# Antibody substitutions at the surface of a bacterial carrier domain

Let us begin with a lysine. It sits on a helix near the N-terminus of our target, a bacterial carrier domain-containing protein, and our binder, an antibody Fv, surrounds it with aromatic rings and charged side chains. None of these antibodies has been made or assayed, so the structures and binding effects are all predictions.

The target: MEQKIIGIILHEVSELNEQLDHKVAIENGENAGLYGLTGVLDSLGLVTLIVAVEQAIEDELGLAISLADERAMSQKNSPFRTIGTLADYIVKVSQEEA

The starting antibody: VH: EVQLVQSGAEVKKPGASVKVSCKASGYPFLFFFMYWVRQAPGQGLEWIGEILPVLLTTNFNEKFKSRATLTVDTSTSTAYLELSSLRSEDTAVYYCARGHFLVYWGQGTLVTVSS VL: DIQMTQSPSSLSASVGDRVTITCKASQNIRKFLAWFQQKPGKAPKGLIRSANKLESGVPSRFSGSGSGTDFTLTISSLQPEDFATYYCQQAVSDHRTFGQGTKVEIK

H: and L: mark the antibody's heavy and light chains, and target residues have no prefix. Numbering is sequential along each chain.

Our lysine, Lys4, lies against H:Phe33 and H:Tyr35 and forms salt bridges with H:Glu50 and L:Asp94, with the like-charged L:Arg96 nearby. Further along, Leu10, His11 and Ser14 meet H:Phe31, while Glu60 and Leu61 meet CDR-H3. We compare each design with the reference, the best so far, beginning with this antibody.

1. We change L:Arg49 to Tyr, in the framework, and predicted affinity is lower. The arginine only grazes Glu58, Asp59 and Gly62, but tyrosine keeps no stable contact, and H:His100 loses its backbone hydrogen bond and packing with Glu60. A positive charge may suit this acidic stretch even at a distance.

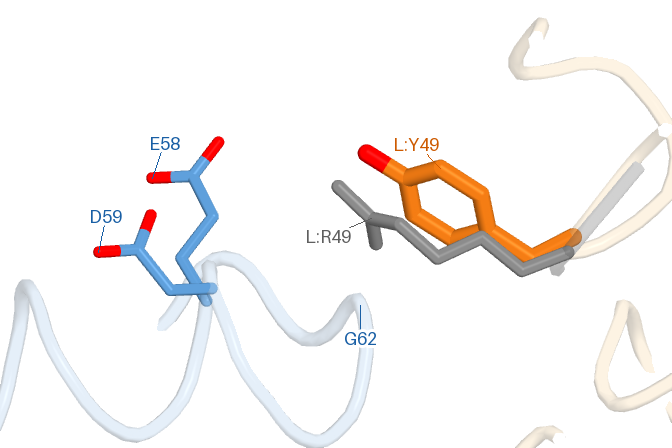
L:Arg49 to Tyr near Glu58, Asp59 and Gly62, with the old side chain gray, the new one orange and target residues blue. Dashes in these pictures mark polar contacts in a single prediction; a bond that most other predictions lack is treated as absent in the text.

2. Next is H:Leu55 to His, in CDR-H2, a predicted loss. Leucine rests against Leu10, whereas histidine only skims Leu10 and Gly29. Although H:His100 gains contact with Lys4, the more polar ring is probably a poorer partner for the target's leucine.

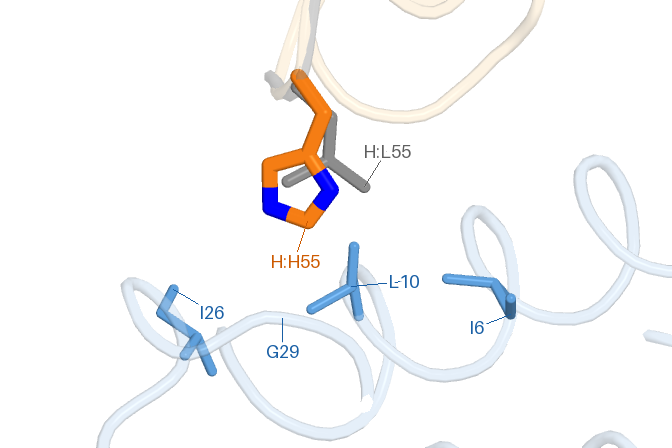
H:Leu55 to His, with Ile6, Leu10, Ile26 and Gly29.

3. Combining H:Phe33 to Tyr in CDR-H1 with H:His100 to Asn in CDR-H3 is expected to hurt. Tyrosine still covers Gln3 and Lys4. Asparagine keeps the backbone bond to Glu60 but stops packing against it, and hydrogen-bonds to Lys4. Meanwhile Lys4 loses H:Tyr35 and its salt bridge with L:Asp94. That may be a poor exchange, though we cannot blame either substitution alone.

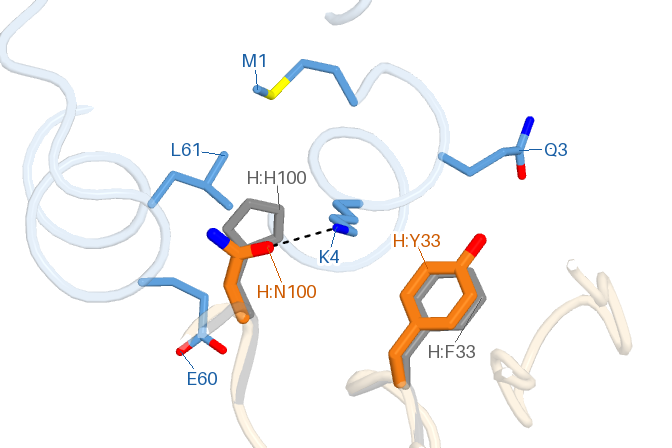
H:Phe33 to Tyr and H:His100 to Asn, with Gln3, Lys4, Glu60 and Leu61.

4. With H:Leu52 to Phe, in CDR-H2, predicted binding is reduced. Leucine lightly touches Gln3 and Gly7, and the ring settles onto Gly7. However, H:Leu55 no longer packs against Leu10, nor H:His100 against Glu60, suggesting that the extra bulk displaces useful contacts.

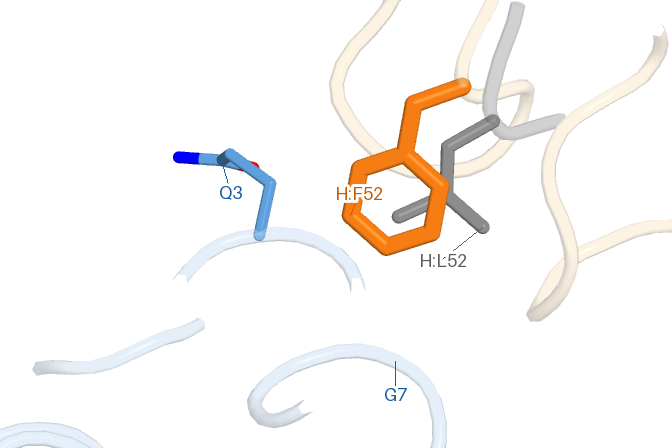
H:Leu52 to Phe beside Gln3 and Gly7.

5. H:Phe33 to Trp gives a predicted gain and becomes the reference. Both rings lie against Gln3 and Lys4, and the broader indole may cover them more fully. The contacts alone do not explain the gain: H:Thr57 loses its packing with Gln3, while Glu60 loses its packing with H:Phe32 and its salt bridge with H:Arg98.

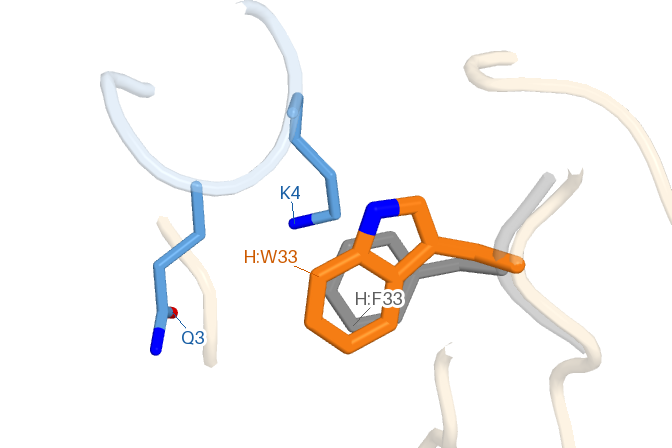
H:Phe33 to Trp beside Gln3 and Lys4.

6. Now we pair H:Asn59 to Asp in CDR-H2 with L:Arg30 to Asn in CDR-L1, and predicted affinity is much lower. The hydrogen bond from H:Asn59 to Gln3 disappears, as does that from L:Arg30 to the Ser94 backbone. Aspartate finds no lasting partner, and the shorter L:Asn30 just brushes Ala98. Either loss could matter, and a new bond from H:Trp33 to the Gln3 backbone apparently cannot compensate.

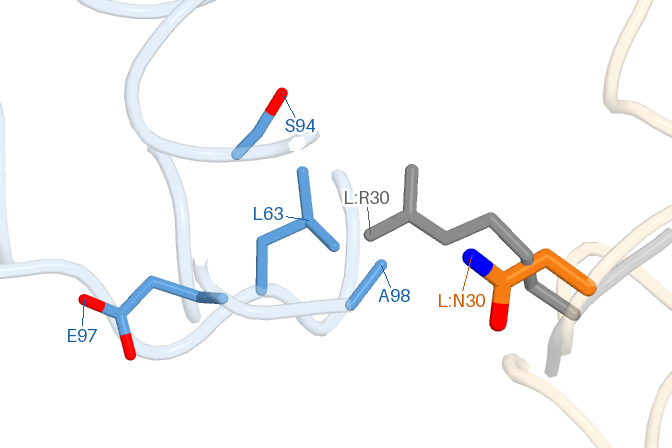
L:Arg30 to Asn, with Leu63, Ser94, Glu97 and Ala98.

7. H:Arg98 to Lys, at the base of CDR-H3, is expected to help, and we carry it forward. By now the arginine makes only glancing contact with Glu60, and lysine has no persistent target contact. The charge is conserved, and the contacts leave this gain unexplained.

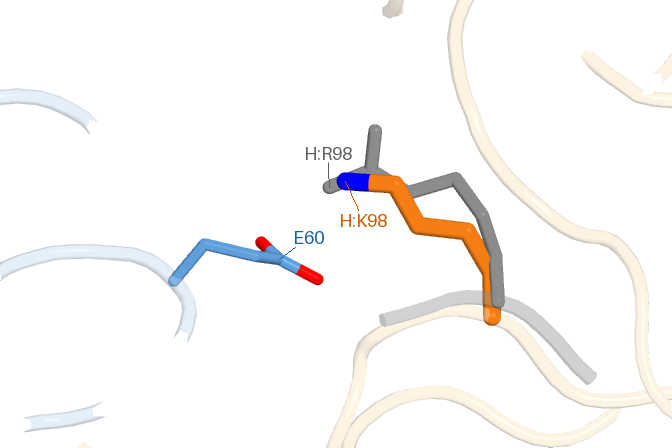
H:Arg98 to Lys, shown with Glu60.

8. After L:Val92 to Ile, in CDR-L3, predicted binding is essentially unchanged. Either side chain only just reaches Met1, so the added carbon seems to find little to do. The reference keeps valine.

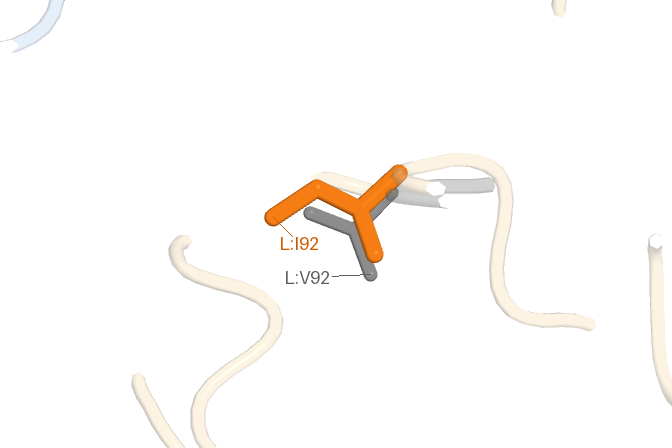
L:Val92 to Ile, with no target residue close enough to draw.

9. Together, H:Leu55 to Lys and H:His100 to Tyr bring a predicted loss. Lysine stays against Leu10 and adds a salt bridge to Glu30. Tyrosine preserves the contacts with Glu60 and Leu61 and adds Lys4, while the light chain gains packing with Gln95 and Gly62. These additions do not explain the result. Partly burying a charge or fitting a larger ring may carry a cost, but we cannot separate them.

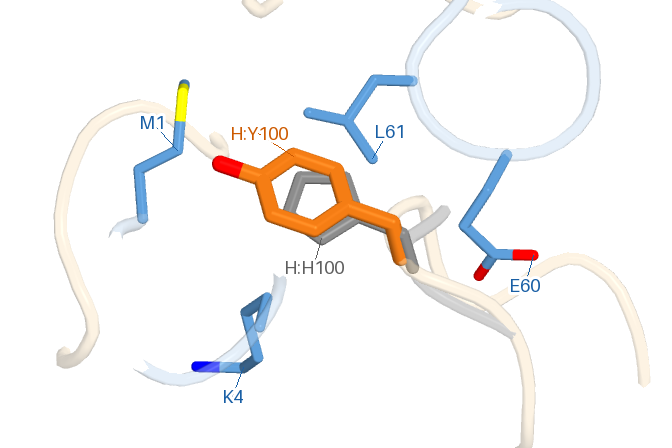
H:His100 to Tyr among Met1, Lys4, Glu60 and Leu61.

10. In CDR-L2, L:Ser50 to Lys lowers predicted affinity. Serine sits at the fringe of Leu61 and Gly62, and lysine hydrogen-bonds to the Gly62 backbone. Perhaps that bond does not repay the cost of restraining a long, charged side chain and removing its water.

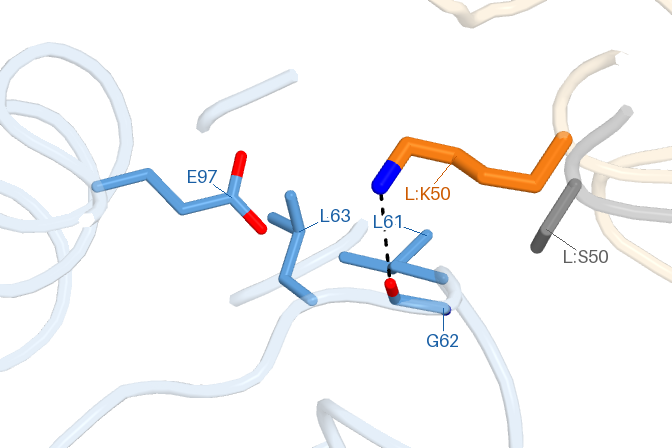
L:Ser50 to Lys, with Leu61, Gly62, Leu63 and Glu97.

11. We combine H:Pro28 to Ser in CDR-H1 with H:Thr57 to Tyr in CDR-H2, and predicted affinity is higher. Serine has less contact with His11 than proline does, but tyrosine lies against Gln3, which threonine hardly reaches, and H:Leu55 gains Gly29. The new aromatic packing is a plausible cause, although neither substitution is tested alone. Both enter the reference.

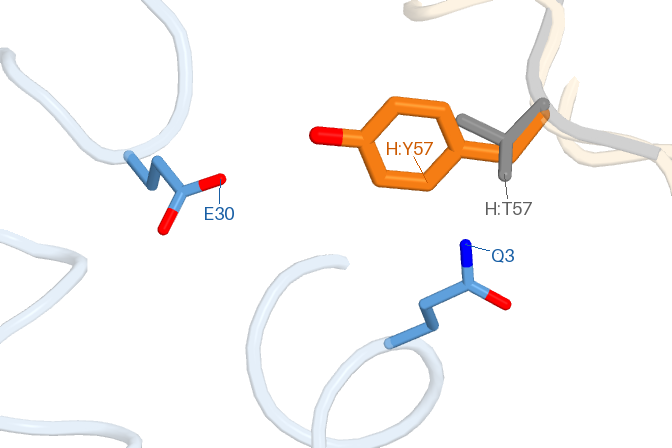
H:Thr57 to Tyr beside Gln3 and Glu30.

12. L:Lys53 to Gln, in CDR-L2, leaves predicted binding about the same. A faint contact with Glu58 goes, one with Gly62 remains, and L:Arg49 gains a hydrogen bond to the Asp59 backbone. This peripheral charge appears dispensable, and the reference stays as it is.

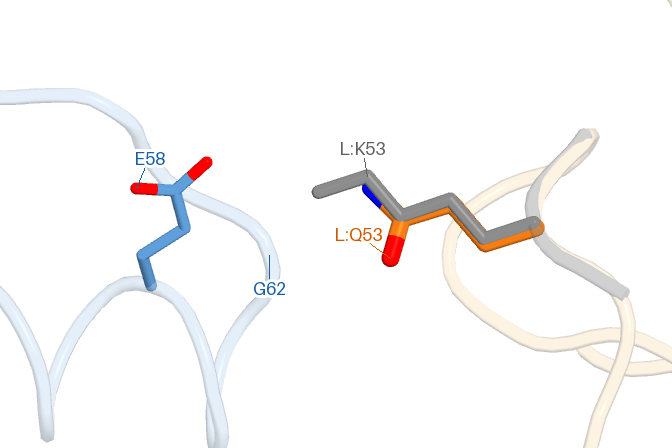
L:Lys53 to Gln near Glu58 and Gly62.

13. For H:His100 to Lys, we see a large predicted loss. Lysine keeps contact with Leu61 but gives up both the packing and the backbone hydrogen bond with Glu60. You might expect a salt bridge to that glutamate, yet none forms. Fit seems to matter more here than opposite charge.

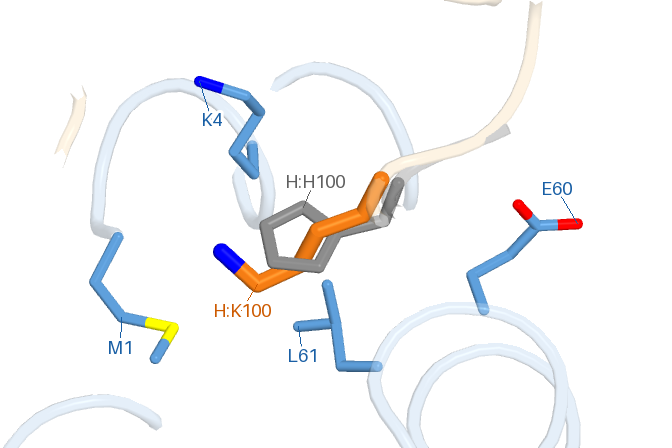
H:His100 to Lys among Met1, Lys4, Glu60 and Leu61.

14. H:Leu55 to Met is expected to make little difference. Methionine covers Leu10 and Gly29 just as leucine does. Set beside the histidine result, this suggests a preference for a nonpolar side chain of roughly this size. We keep leucine.

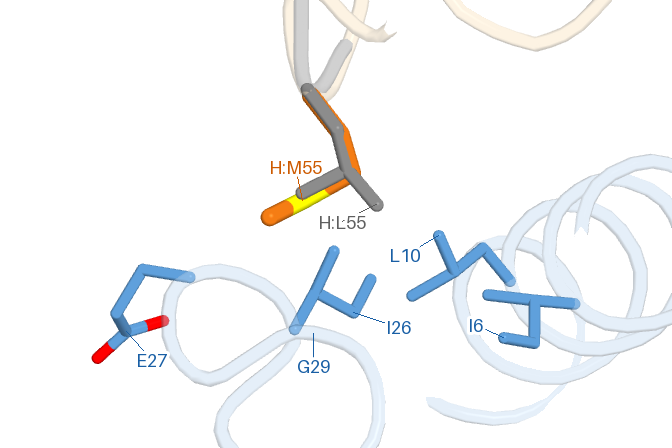
H:Leu55 to Met, with Ile6, Leu10, Ile26 and Gly29.

15. With H:Phe32 to Tyr and H:Trp33 to Phe, both in CDR-H1, predicted binding is reduced. Tyrosine keeps His11, hydrogen-bonds to it and reaches Glu60, while phenylalanine still meets Gln3 and Lys4. H:Ser28 also engages His11, and H:Val54 meets Leu10. Against that, H:Phe31 loses Ile26, H:Leu55 loses Gly29, and H:Asn59 loses its bond to Gln3. Design 5 makes removal of the tryptophan the likelier cause.

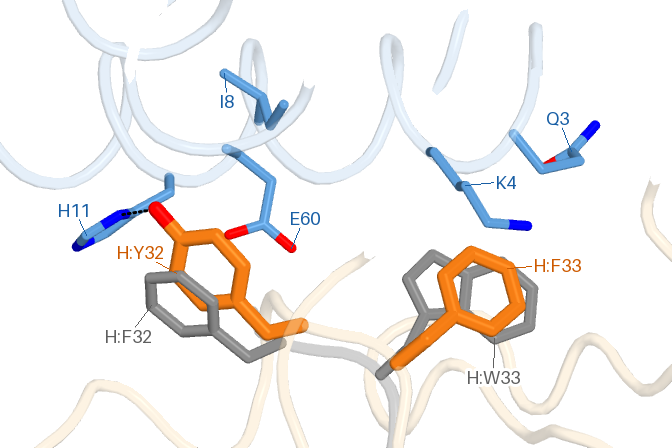
H:Phe32 to Tyr and H:Trp33 to Phe, with Gln3, Lys4, His11 and Glu60.

16. Pairing H:Phe31 to Ile with H:Phe32 to Tyr is expected to hurt badly. In the reference, H:Phe31 spans Leu10, His11, Ser14 and Ile26, and H:Phe32 leans on His11. The variant cannot be placed reliably on the target, so its contacts are unknown. A smaller, branched isoleucine may fail to replace that broad ring, but this design does not isolate it.

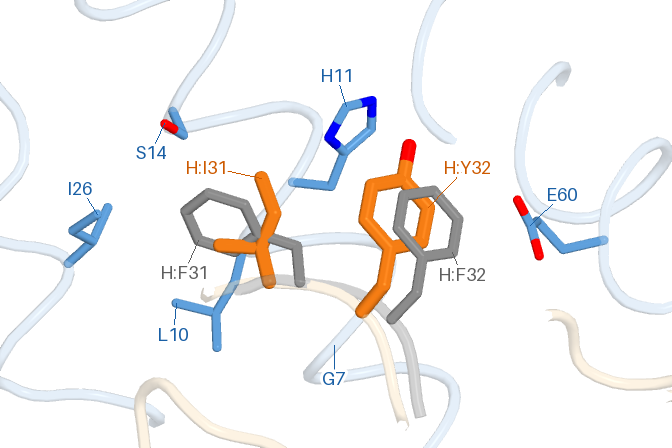
H:Phe31 to Ile and H:Phe32 to Tyr, with Leu10, His11, Ser14 and Ile26.

17. When H:Phe32 to Tyr accompanies H:Tyr57 to Arg, predicted affinity holds roughly level, and neither is kept. H:Tyr32 stays against His11, while arginine trades packing with Gln3 for a salt bridge to Glu30. Elsewhere H:Ser28 settles against His11, H:His100 gains Met1, and L:Arg30 loses Ala98. Opposing effects could cancel, but H:Tyr32 looks tolerable, which points toward the isoleucine in design 16.

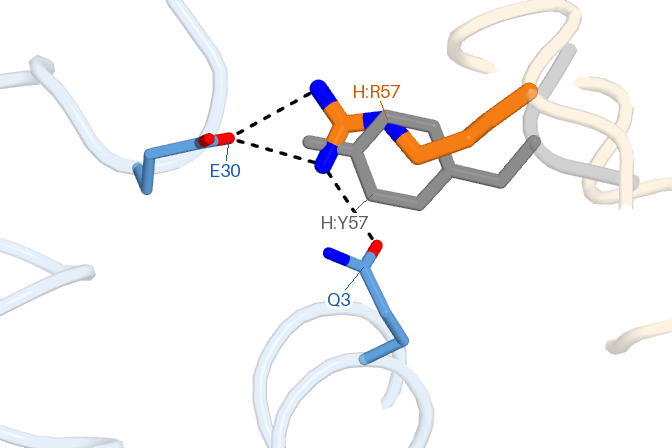
H:Tyr57 to Arg beside Gln3 and Glu30.

The best overall is therefore design 11, carrying H:Pro28 to Ser, H:Phe33 to Trp, H:Thr57 to Tyr and H:Arg98 to Lys. Its predicted affinity is much higher than that of the starting antibody, and its interface is modelled with confidence.

Its sequence: VH: EVQLVQSGAEVKKPGASVKVSCKASGYSFLFFWMYWVRQAPGQGLEWIGEILPVLLYTNFNEKFKSRATLTVDTSTSTAYLELSSLRSEDTAVYYCAKGHFLVYWGQGTLVTVSS VL: DIQMTQSPSSLSASVGDRVTITCKASQNIRKFLAWFQQKPGKAPKGLIRSANKLESGVPSRFSGSGSGTDFTLTISSLQPEDFATYYCQQAVSDHRTFGQGTKVEIK

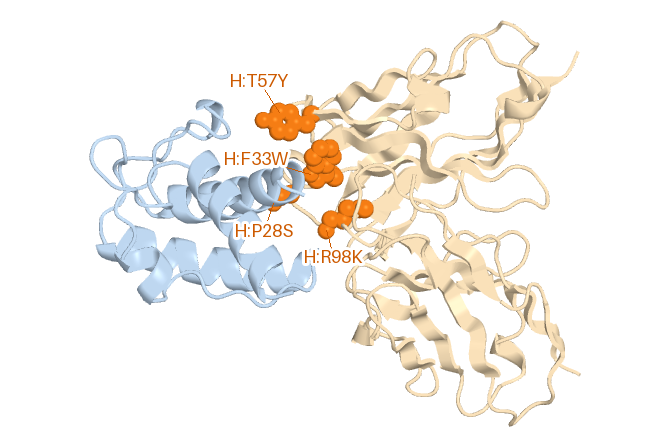
The whole final complex, with the target pale blue, the antibody pale orange and side chains that differ from the start as orange spheres.

So what does this target want? Around Gln3 and Lys4, the predictions favor aromatic cover, most clearly from H:Trp33, alongside H:Tyr35 and H:Tyr57. The favored design also pairs Lys4 with the acids H:Glu50 and L:Asp94, and Gln3 with the amide of H:Asn59. Around Leu10 and His11, it offers rings at H:31 and H:32 and a nonpolar side chain at H:55, where leucine and methionine serve about equally.

At Glu60 and Leu61, the predictions favor keeping H:His100, beside H:Phe101. Every design replacing that histidine fares worse, though only lysine is tested alone. They also favor lysine over arginine at H:98, arginine at L:49 near the acidic stretch, and probably the long reach of L:Arg30 to Ser94.

They argue against extra bulk at H:52, polar residues at H:55, lysine at H:100 or L:50, and probably against giving up the ring at H:31. A new hydrogen bond or salt bridge is not reason enough for a substitution, since several designs gain one and still lose predicted affinity.